# Editing a nanobody against a BlaI/MecI/CopY family regulator

The target is a BlaI/MecI/CopY family transcriptional regulator from Oscillospiraceae.

Target sequence: MKKTALTKSESEVMYLLWHTDRALSAAEMVALSPQKTWKDSYIHLMVNSLLKKGMITPAGFVKTLRNYARTFAPCMTEEEYAQLQLRDTTIQDPALVAPFLSAMIDTADDPASMIDELIAMLQKKREKLAAKKQT

Starting nanobody, numbered sequentially along the chain: QVKLQESGGGLVQPGGSLRLSCASSVPNVIFYNVGWYRQAPGKQRELVAGIDRGGNAVYADSVKGRFTISRDDAKNTVFLQMNSLTTEDTAVYYCNADIRYRGGIGEYWGQGTQVTVSS

Folding the sequences together gives this model.
Amino acid sequence: MKKTALTKSESEVMYLLWHTDRALSAAEMVALSPQKTWKDSYIHLMVNSLLKKGMITPAGFVKTLRNYARTFAPCMTEEEYAQLQLRDTTIQDPALVAPFLSAMIDTADDPASMIDELIAMLQKKREKLAAKKQT
Amino acid sequence: QVKLQESGGGLVQPGGSLRLSCASSVPNVIFYNVGWYRQAPGKQRELVAGIDRGGNAVYADSVKGRFTISRDDAKNTVFLQMNSLTTEDTAVYYCNADIRYRGGIGEYWGQGTQVTVSS
Repeated sequence: MKKTALTKSESEVMYLLWHTDRALSAAEMVALSPQKTWKDSYIHLMVNSLLKKGMITPAGFVKTLRNYARTFAPCMTEEEYAQLQLRDTTIQDPALVAPFLSAMIDTADDPASMIDELIAMLQKKREKLAAKKQT
Repeated sequence: QVKLQESGGGLVQPGGSLRLSCASSVPNVIFYNVGWYRQAPGKQRELVAGIDRGGNAVYADSVKGRFTISRDDAKNTVFLQMNSLTTEDTAVYYCNADIRYRGGIGEYWGQGTQVTVSS
């Protein structure tokens, strides 16, 4: 099992990629990150790092003004990445899940909203599990 | 260490043809995006042709219809067939590839091969 640790800046790039419906070039990653916490000049270093970490894959070329640029797409979904993070923590112990969620709710800016979102997500997962048993 | 090696450059008359090859120095690699770039004296390096993992190719306007990029994944080799060459095609040609070897994917450049089109 391979540990994948992302820097804050790398996490910002992955968030962009997970929430964009196409592969992006390095220039597009810069242009689509107007409130980024990292310098434009860092993008190529971060792309190379994410490639080595297995977080992104080359995904062809996109036309630019005068030529073409390499593009990249995520190797896994945001949910798949979250699952990998859970395997690397003590939160994987079922006995610790409830206390941990309680602590997160207690420190949230809007606990009621967080609770509503968790209920909706859990209901959706329960429905999906019931559907798999039917098939 | 993975290294890219270009071959097939040389001197050719206008209207002639050359075939460039780019190969990995080690076996058991996977090529993803591969591009041929060129740099003429006093000019910036420019993409000439690119090909992705699925075999989809792109070409700079200046070479479209004359150049063909192709890949042979079984031999881990990429080719650039250059036909109808003109003196404006004179440059050092570089291979660039995203390559997986034993782990993650890295970007690699070759050392370049000279193409000279002269009567």

Every structure and binding outcome here is a computed prediction, not a measurement.

## Asn28→Asp and Tyr32→His

Problem: Would you expect the binder edits Asn28→Asp and Tyr32→His to destabilise the complex?

Solution: Yes, it is likely destabilised, so the starting nanobody remains the working design. In CDR1, residue 28 makes no lasting contact either way, while histidine, like tyrosine, rests against target Pro58. The contacts do not explain the loss.

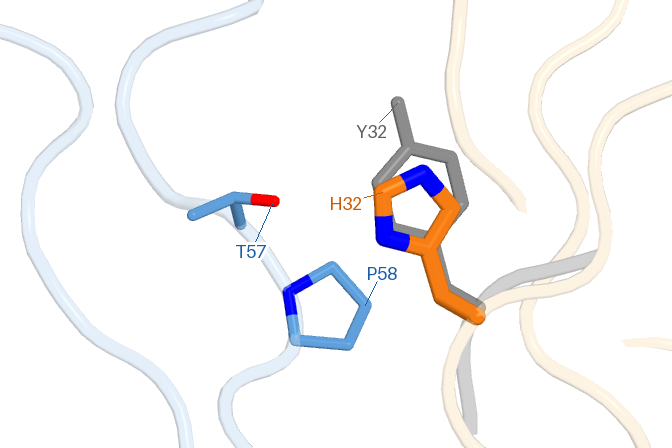
Tyr32→His beside target Thr57 and Pro58, with the old side chain gray, the new one orange and target residues blue. Each close-up shows one of several predicted models, with close polar atoms joined by dashes; the discussion ignores those that don't recur across predictions.

## Gly50→Phe and Glu107→Asp

Problem: Is Gly50→Phe with Glu107→Asp a gain, a loss or neutral for binding?

Solution: A large predicted loss, with no reliable pose. Gly50 in CDR2 grazes target Phe61, and Glu107 in CDR3 forms a salt bridge with target Arg70. A phenyl ring may not fit, or the shorter aspartate may reach poorly.

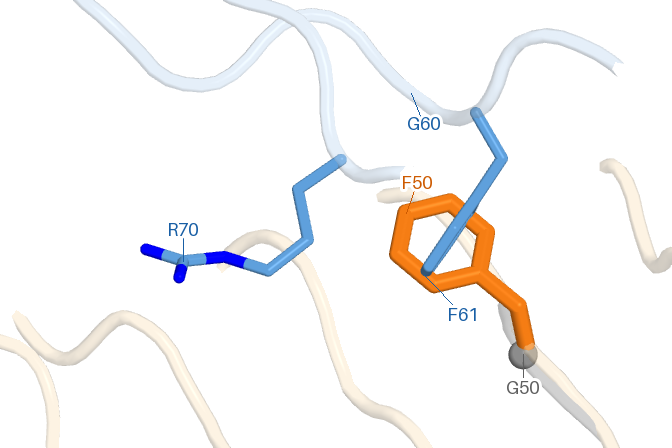
Gly50→Phe, overlaid on the earlier pose, near target Gly60, Phe61 and Arg70.

## Asp98→Arg

Problem: Is this binder improved by Asp98→Arg?

Solution: It appears not; predicted binding worsens greatly. Asp98 in CDR3 lies against target Pro58 and pairs with target Arg70. The mutant cannot be placed confidently, plausibly because a bulky positive side chain now faces another.

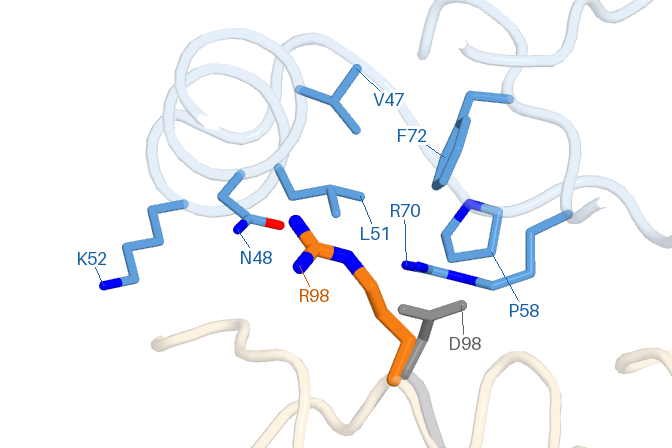
Asp98→Arg, overlaid on the earlier pose, near target Leu51, Pro58, Arg70 and Phe72.

## Asp98→Asn

Problem: Is the Asp98→Asn mutant worse at binding than the working design?

Solution: Yes, it is predicted to be worse. Asparagine keeps the contact with target Pro58 but loses the salt bridge to target Arg70, which gains a hydrogen bond from binder Asn96. Since size hardly changes, the missing charge is the likely cause.

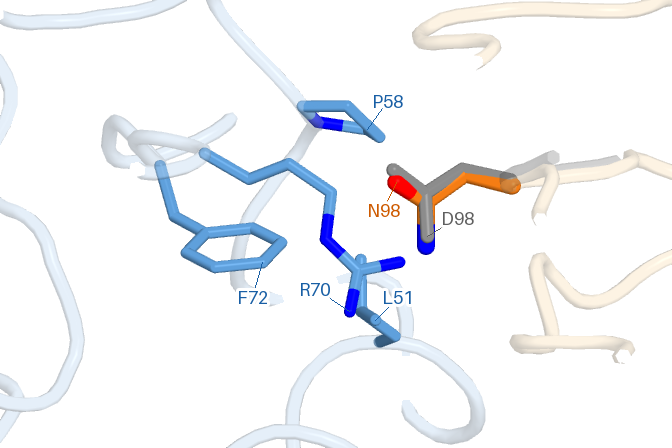
Asp98→Asn among target Leu51, Pro58, Arg70 and Phe72.

## Tyr32→His and Asn33→Thr

Problem: Would you expect Tyr32→His with Asn33→Thr to destabilise the complex?

Solution: No, it is likely stabilised, and both CDR1 edits join the working design. His32 still meets target Pro58. Thr33 keeps asparagine's packing against target Pro58, Gly60 and Phe61 but drops its hydrogen bond to the Gly60 backbone, and binder Asp52 also loses touch with that glycine. Branched threonine may suit this largely nonpolar patch, though no new contact explains the gain.

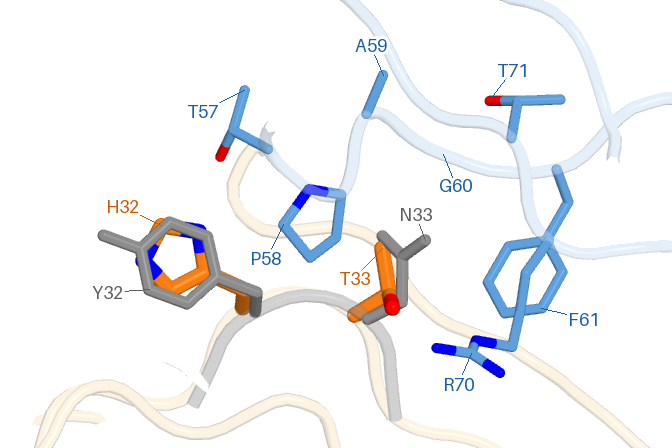
Asn33→Thr and Tyr32→His near target Pro58, Gly60 and Phe61.

## Ile51→Leu and Asp98→Glu

Problem: Is Ile51→Leu with Asp98→Glu a gain, a loss or neutral?

Solution: A large computed loss, leaving the pose uncertain. Ile51 in CDR2 only brushes target Phe61. Glutamate retains Asp98's charge, but its extra length may spoil the pairing with target Arg70. Neither edit is tested alone.

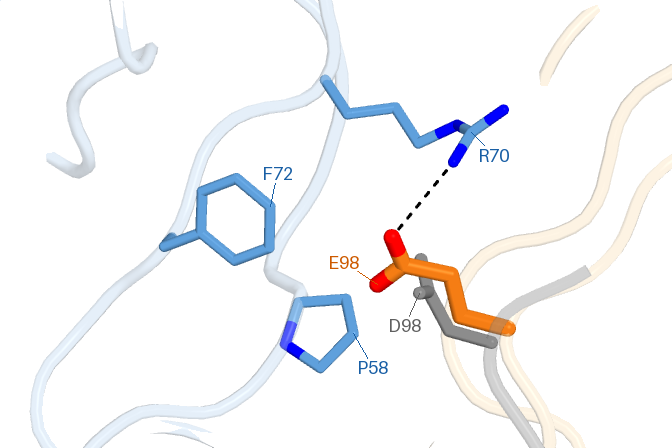
Asp98→Glu near target Pro58, Arg70 and Phe72.

## Gly106→Asn

Problem: Is this binder improved by Gly106→Asn?

Solution: It appears so in the prediction, and the edit is kept. This CDR3 glycine has no stable contact, whereas asparagine lightly touches target Lys52. A salt bridge from binder Asp61 to target Lys63 disappears, so the contacts offer little explanation.

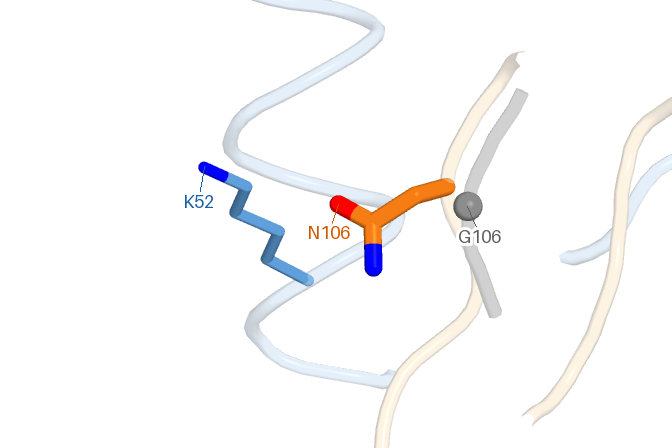
Gly106→Asn beside target Lys52.

## Asn28→Asp

Problem: Is the Asn28→Asp mutant worse at binding than the working design?

Solution: No, they are predicted to be comparable, and Asn28 stays. Neither side chain steadily engages the target. This hints that Tyr32→His caused the first mutant's loss, although the background differs.

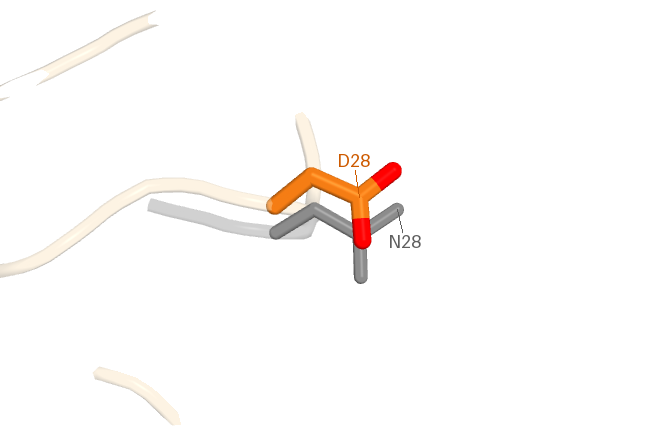
Asn28→Asp, with no target residue close enough to draw.

## Asn56→Ser and Gly104→Thr

Problem: Would you expect Asn56→Ser with Gly104→Thr to destabilise the complex?

Solution: No, stability likely stays about the same, and neither edit is kept. Residue 56 in CDR2 has no lasting contact in either form. In CDR3, Gly104 skims target Lys52, and threonine adds only a glancing touch on target Lys3.

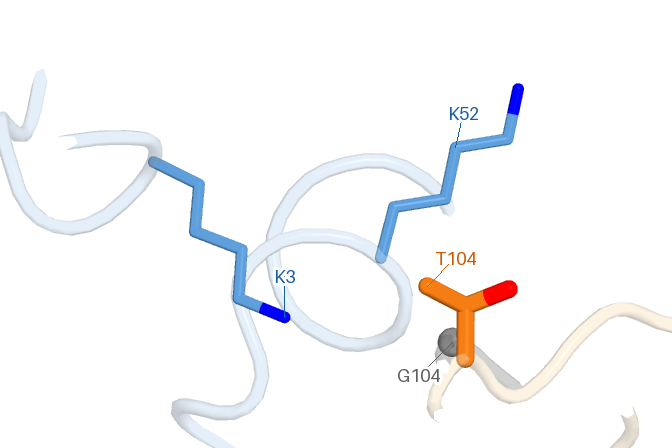
Gly104→Thr near target Lys3 and Lys52.

## Asp98→Ser

Problem: Is Asp98→Ser a gain, a loss or neutral?

Solution: A large predicted loss. Serine gives up target Pro58 and Arg70 for a hydrogen bond to target Thr57. The pose shifts: binder Thr33 and Arg53 reach target Ala59, while binder His32, Thr33 and Ile105 leave target Pro58, Phe61 and Leu51, respectively. Asp98 thus seems to anchor the binder's orientation.

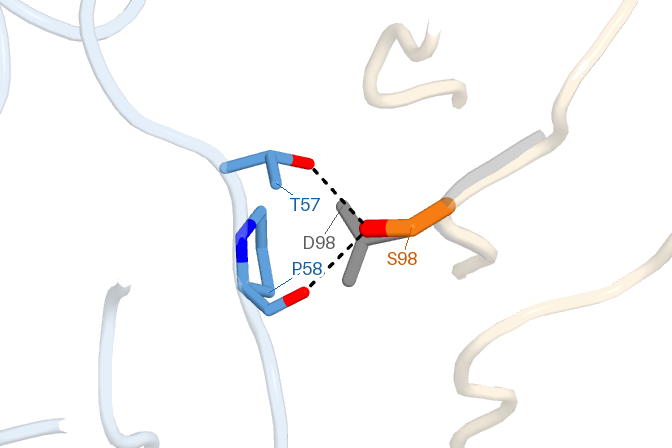
Asp98→Ser near target Thr57 and Pro58, with the old binder overlaid on the new pose.

## Thr33→Ala and Tyr59→Phe

Problem: Is this binder improved by Thr33→Ala with Tyr59→Phe?

Solution: It appears not; modelled binding worsens sharply, and no dependable pose emerges. Alanine may be too small to replace Thr33 against target Phe61. However, Tyr59 in CDR2, which grazes target Tyr68, also loses its hydroxyl, so either edit could be responsible.

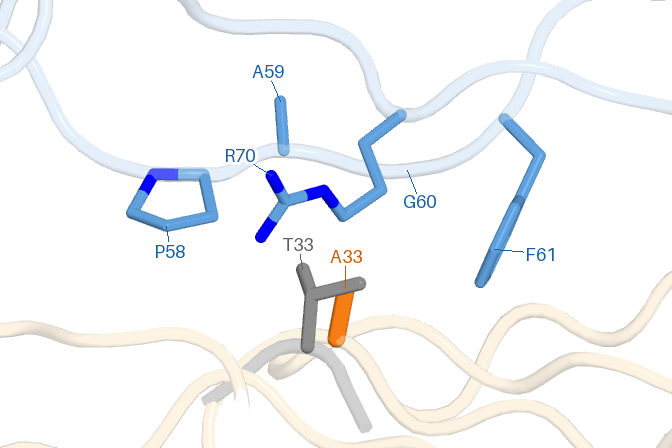
Thr33→Ala near target Pro58, Gly60 and Phe61.

## Arg100→Glu and Gly104→Thr

Problem: Is the mutant with Arg100→Glu and Gly104→Thr worse at binding than the working design?

Solution: No, it is predicted to be better, and both CDR3 edits carry forward. Thr104 packs against target Lys52, which glycine only skims. Residue 100 has no steady contact before or after, though its charge reversal may suit a site bearing lysines and arginine. Gly104→Thr makes little difference alongside Asn56→Ser, so credit goes to the present pair.

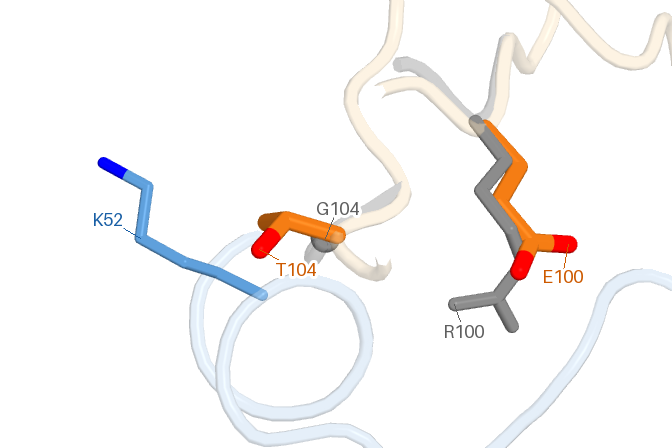
Gly104→Thr and Arg100→Glu with target Lys52.

## Glu107→Tyr

Problem: Would you expect Glu107→Tyr to destabilise the complex?

Solution: Yes, it is likely destabilised. Tyrosine still lies against target Arg70, but a hydrogen bond replaces the salt bridge. A neutral partner probably serves this arginine less well than a carboxylate.

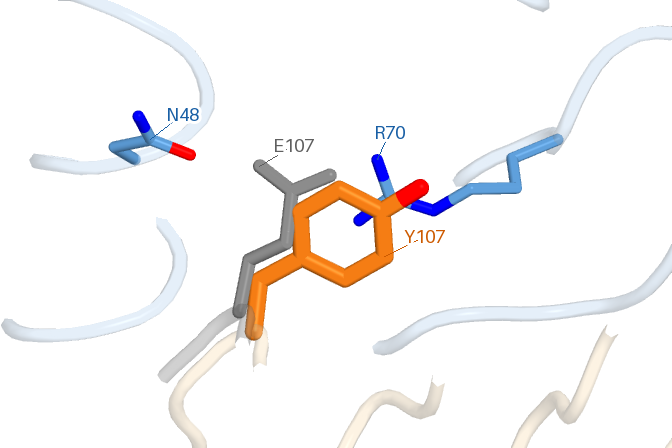
Glu107→Tyr near target Asn48 and Arg70.

## Gly50→Phe and Glu107→Asp, revisited

Problem: On the current working design, is Gly50→Phe with Glu107→Asp a gain, a loss or neutral?

Solution: Again a large predicted loss, without a trustworthy pose. Crowding near target Phe61 and a shorter reach toward target Arg70 both remain possible causes.

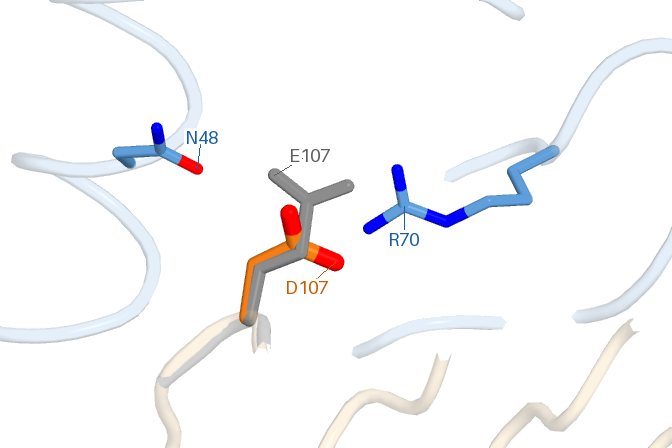
Glu107→Asp, overlaid on the earlier pose, near target Asn48 and Arg70.

## Tyr59→Lys and Ile105→Arg

Problem: Is this binder improved by Tyr59→Lys with Ile105→Arg?

Solution: It appears not; expected binding falls steeply, and the pose is unresolved. Ile105 in CDR3 covers target Leu51 and Pro58, a hydrophobic patch that probably suits arginine poorly. Lysine adds another positive charge where Tyr59 brushes target Tyr68, and may share the blame.

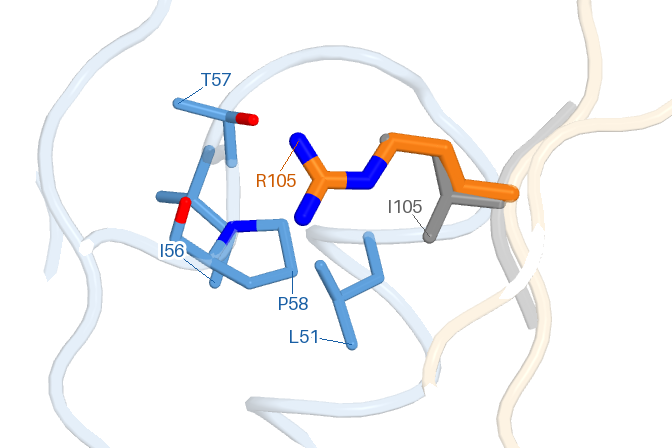
Ile105→Arg, overlaid on the earlier pose, near target Leu51, Ile56, Thr57 and Pro58.

## Tyr59→Gly and Asp98→Asn

Problem: Is the mutant with Tyr59→Gly and Asp98→Asn worse at binding than the working design?

Solution: Yes, it is predicted to be far worse. Target Arg70 loses its salt bridges to binder residues 98 and 107, receiving hydrogen bonds from binder Asn98 and Thr33 instead. Residue 59 still grazes target Tyr68, but glycine may loosen the binder's strand, which could explain a larger loss than with Asp98→Asn alone.

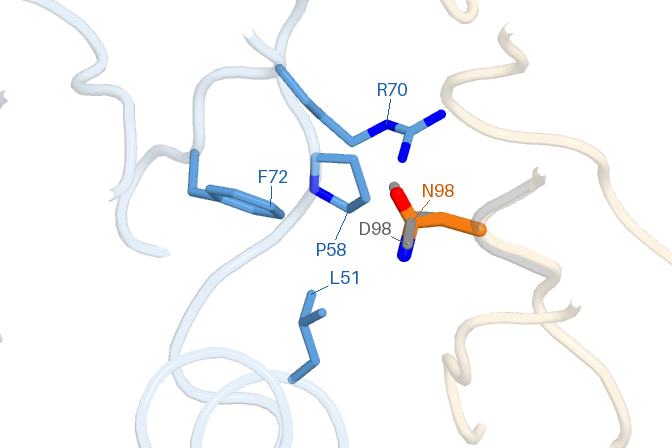
Asp98→Asn near target Leu51, Pro58, Arg70 and Phe72.

## Tyr59→Trp and Glu107→Arg

Problem: Would you expect Tyr59→Trp with Glu107→Arg to destabilise the complex?

Solution: Yes, it is likely much destabilised. Tryptophan, like tyrosine, hardly meets target Tyr68. Arg107 hydrogen-bonds to target Asn48 and leans on target Leu51, but puts a like charge beside target Arg70. Trading a salt bridge for repulsion is a plausible cause, even though binder Asn96 gains a hydrogen bond to Arg70.

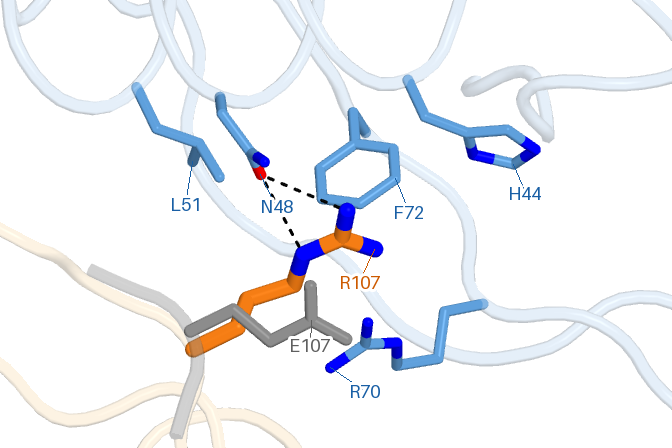
Glu107→Arg near target Asn48, Leu51 and Arg70.

## Asp98→Ile and Asn106→Glu

Problem: Is Asp98→Ile with Asn106→Glu a gain, a loss or neutral?

Solution: A large computed loss. Ile98 nestles against target Leu51, Pro58, Arg70 and Phe72, and Glu106 turns a light touch on target Lys52 into a salt bridge. Binder Thr33 and Asn96 also gain hydrogen bonds with Arg70. These additions apparently cannot offset losing Asp98's salt bridge and binder Ile105's contact with Pro58.

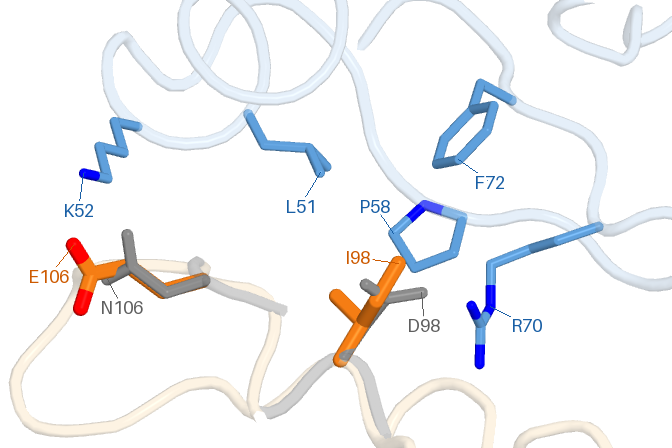
Asp98→Ile and Asn106→Glu among target Leu51, Lys52, Pro58, Arg70 and Phe72.

## The resulting design

The best design carries Tyr32→His, Asn33→Thr, Arg100→Glu, Gly104→Thr and Gly106→Asn. It is predicted to bind far better than the start, with moderate confidence in its modelled interface.

Final sequence: QVKLQESGGGLVQPGGSLRLSCASSVPNVIFHTVGWYRQAPGKQRELVAGIDRGGNAVYADSVKGRFTISRDDAKNTVFLQMNSLTTEDTAVYYCNADIEYRGTINEYWGQGTQVTVSS

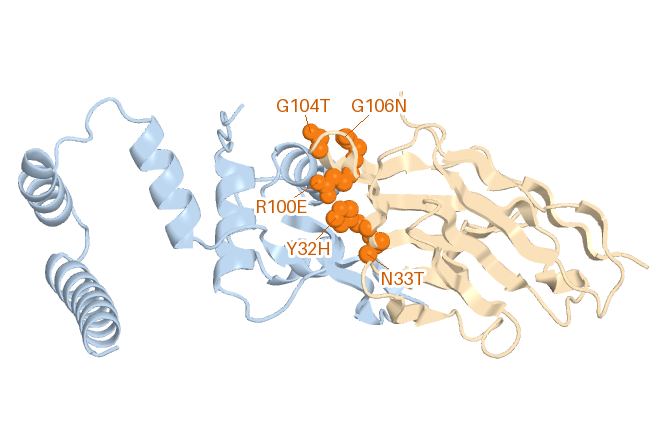
The whole final complex, with the target pale blue, the binder pale orange and side chains that differ from the start as orange spheres.

## What this target wants

The predictions favor two acidic binder residues, Asp98 and Glu107, paired with target Arg70. Every mutant that alters either fares worse. Length may matter as well as charge, although the acid-for-acid swaps are never tested alone.

Around these salt bridges, they favor packing: a ring at binder position 32 against target Pro58, Thr33 against target Phe61, and hydrophobic Ile105 against target Leu51 and Pro58. Binder Leu47 in the framework and Val58 in CDR2, both unedited, cover target Phe61 and Tyr68, and the Leu47 backbone hydrogen-bonds to target Asn67. Small polar Thr104 and Asn106 are favored near target Lys52, with Glu100 elsewhere in CDR3.

The predictions argue against positive charge at binder positions 98, 107 and probably 105, and against trading an Arg70 salt bridge for more contacts. Bulk at position 50 and replacements for Tyr59 also warrant caution, though that evidence comes only from paired edits.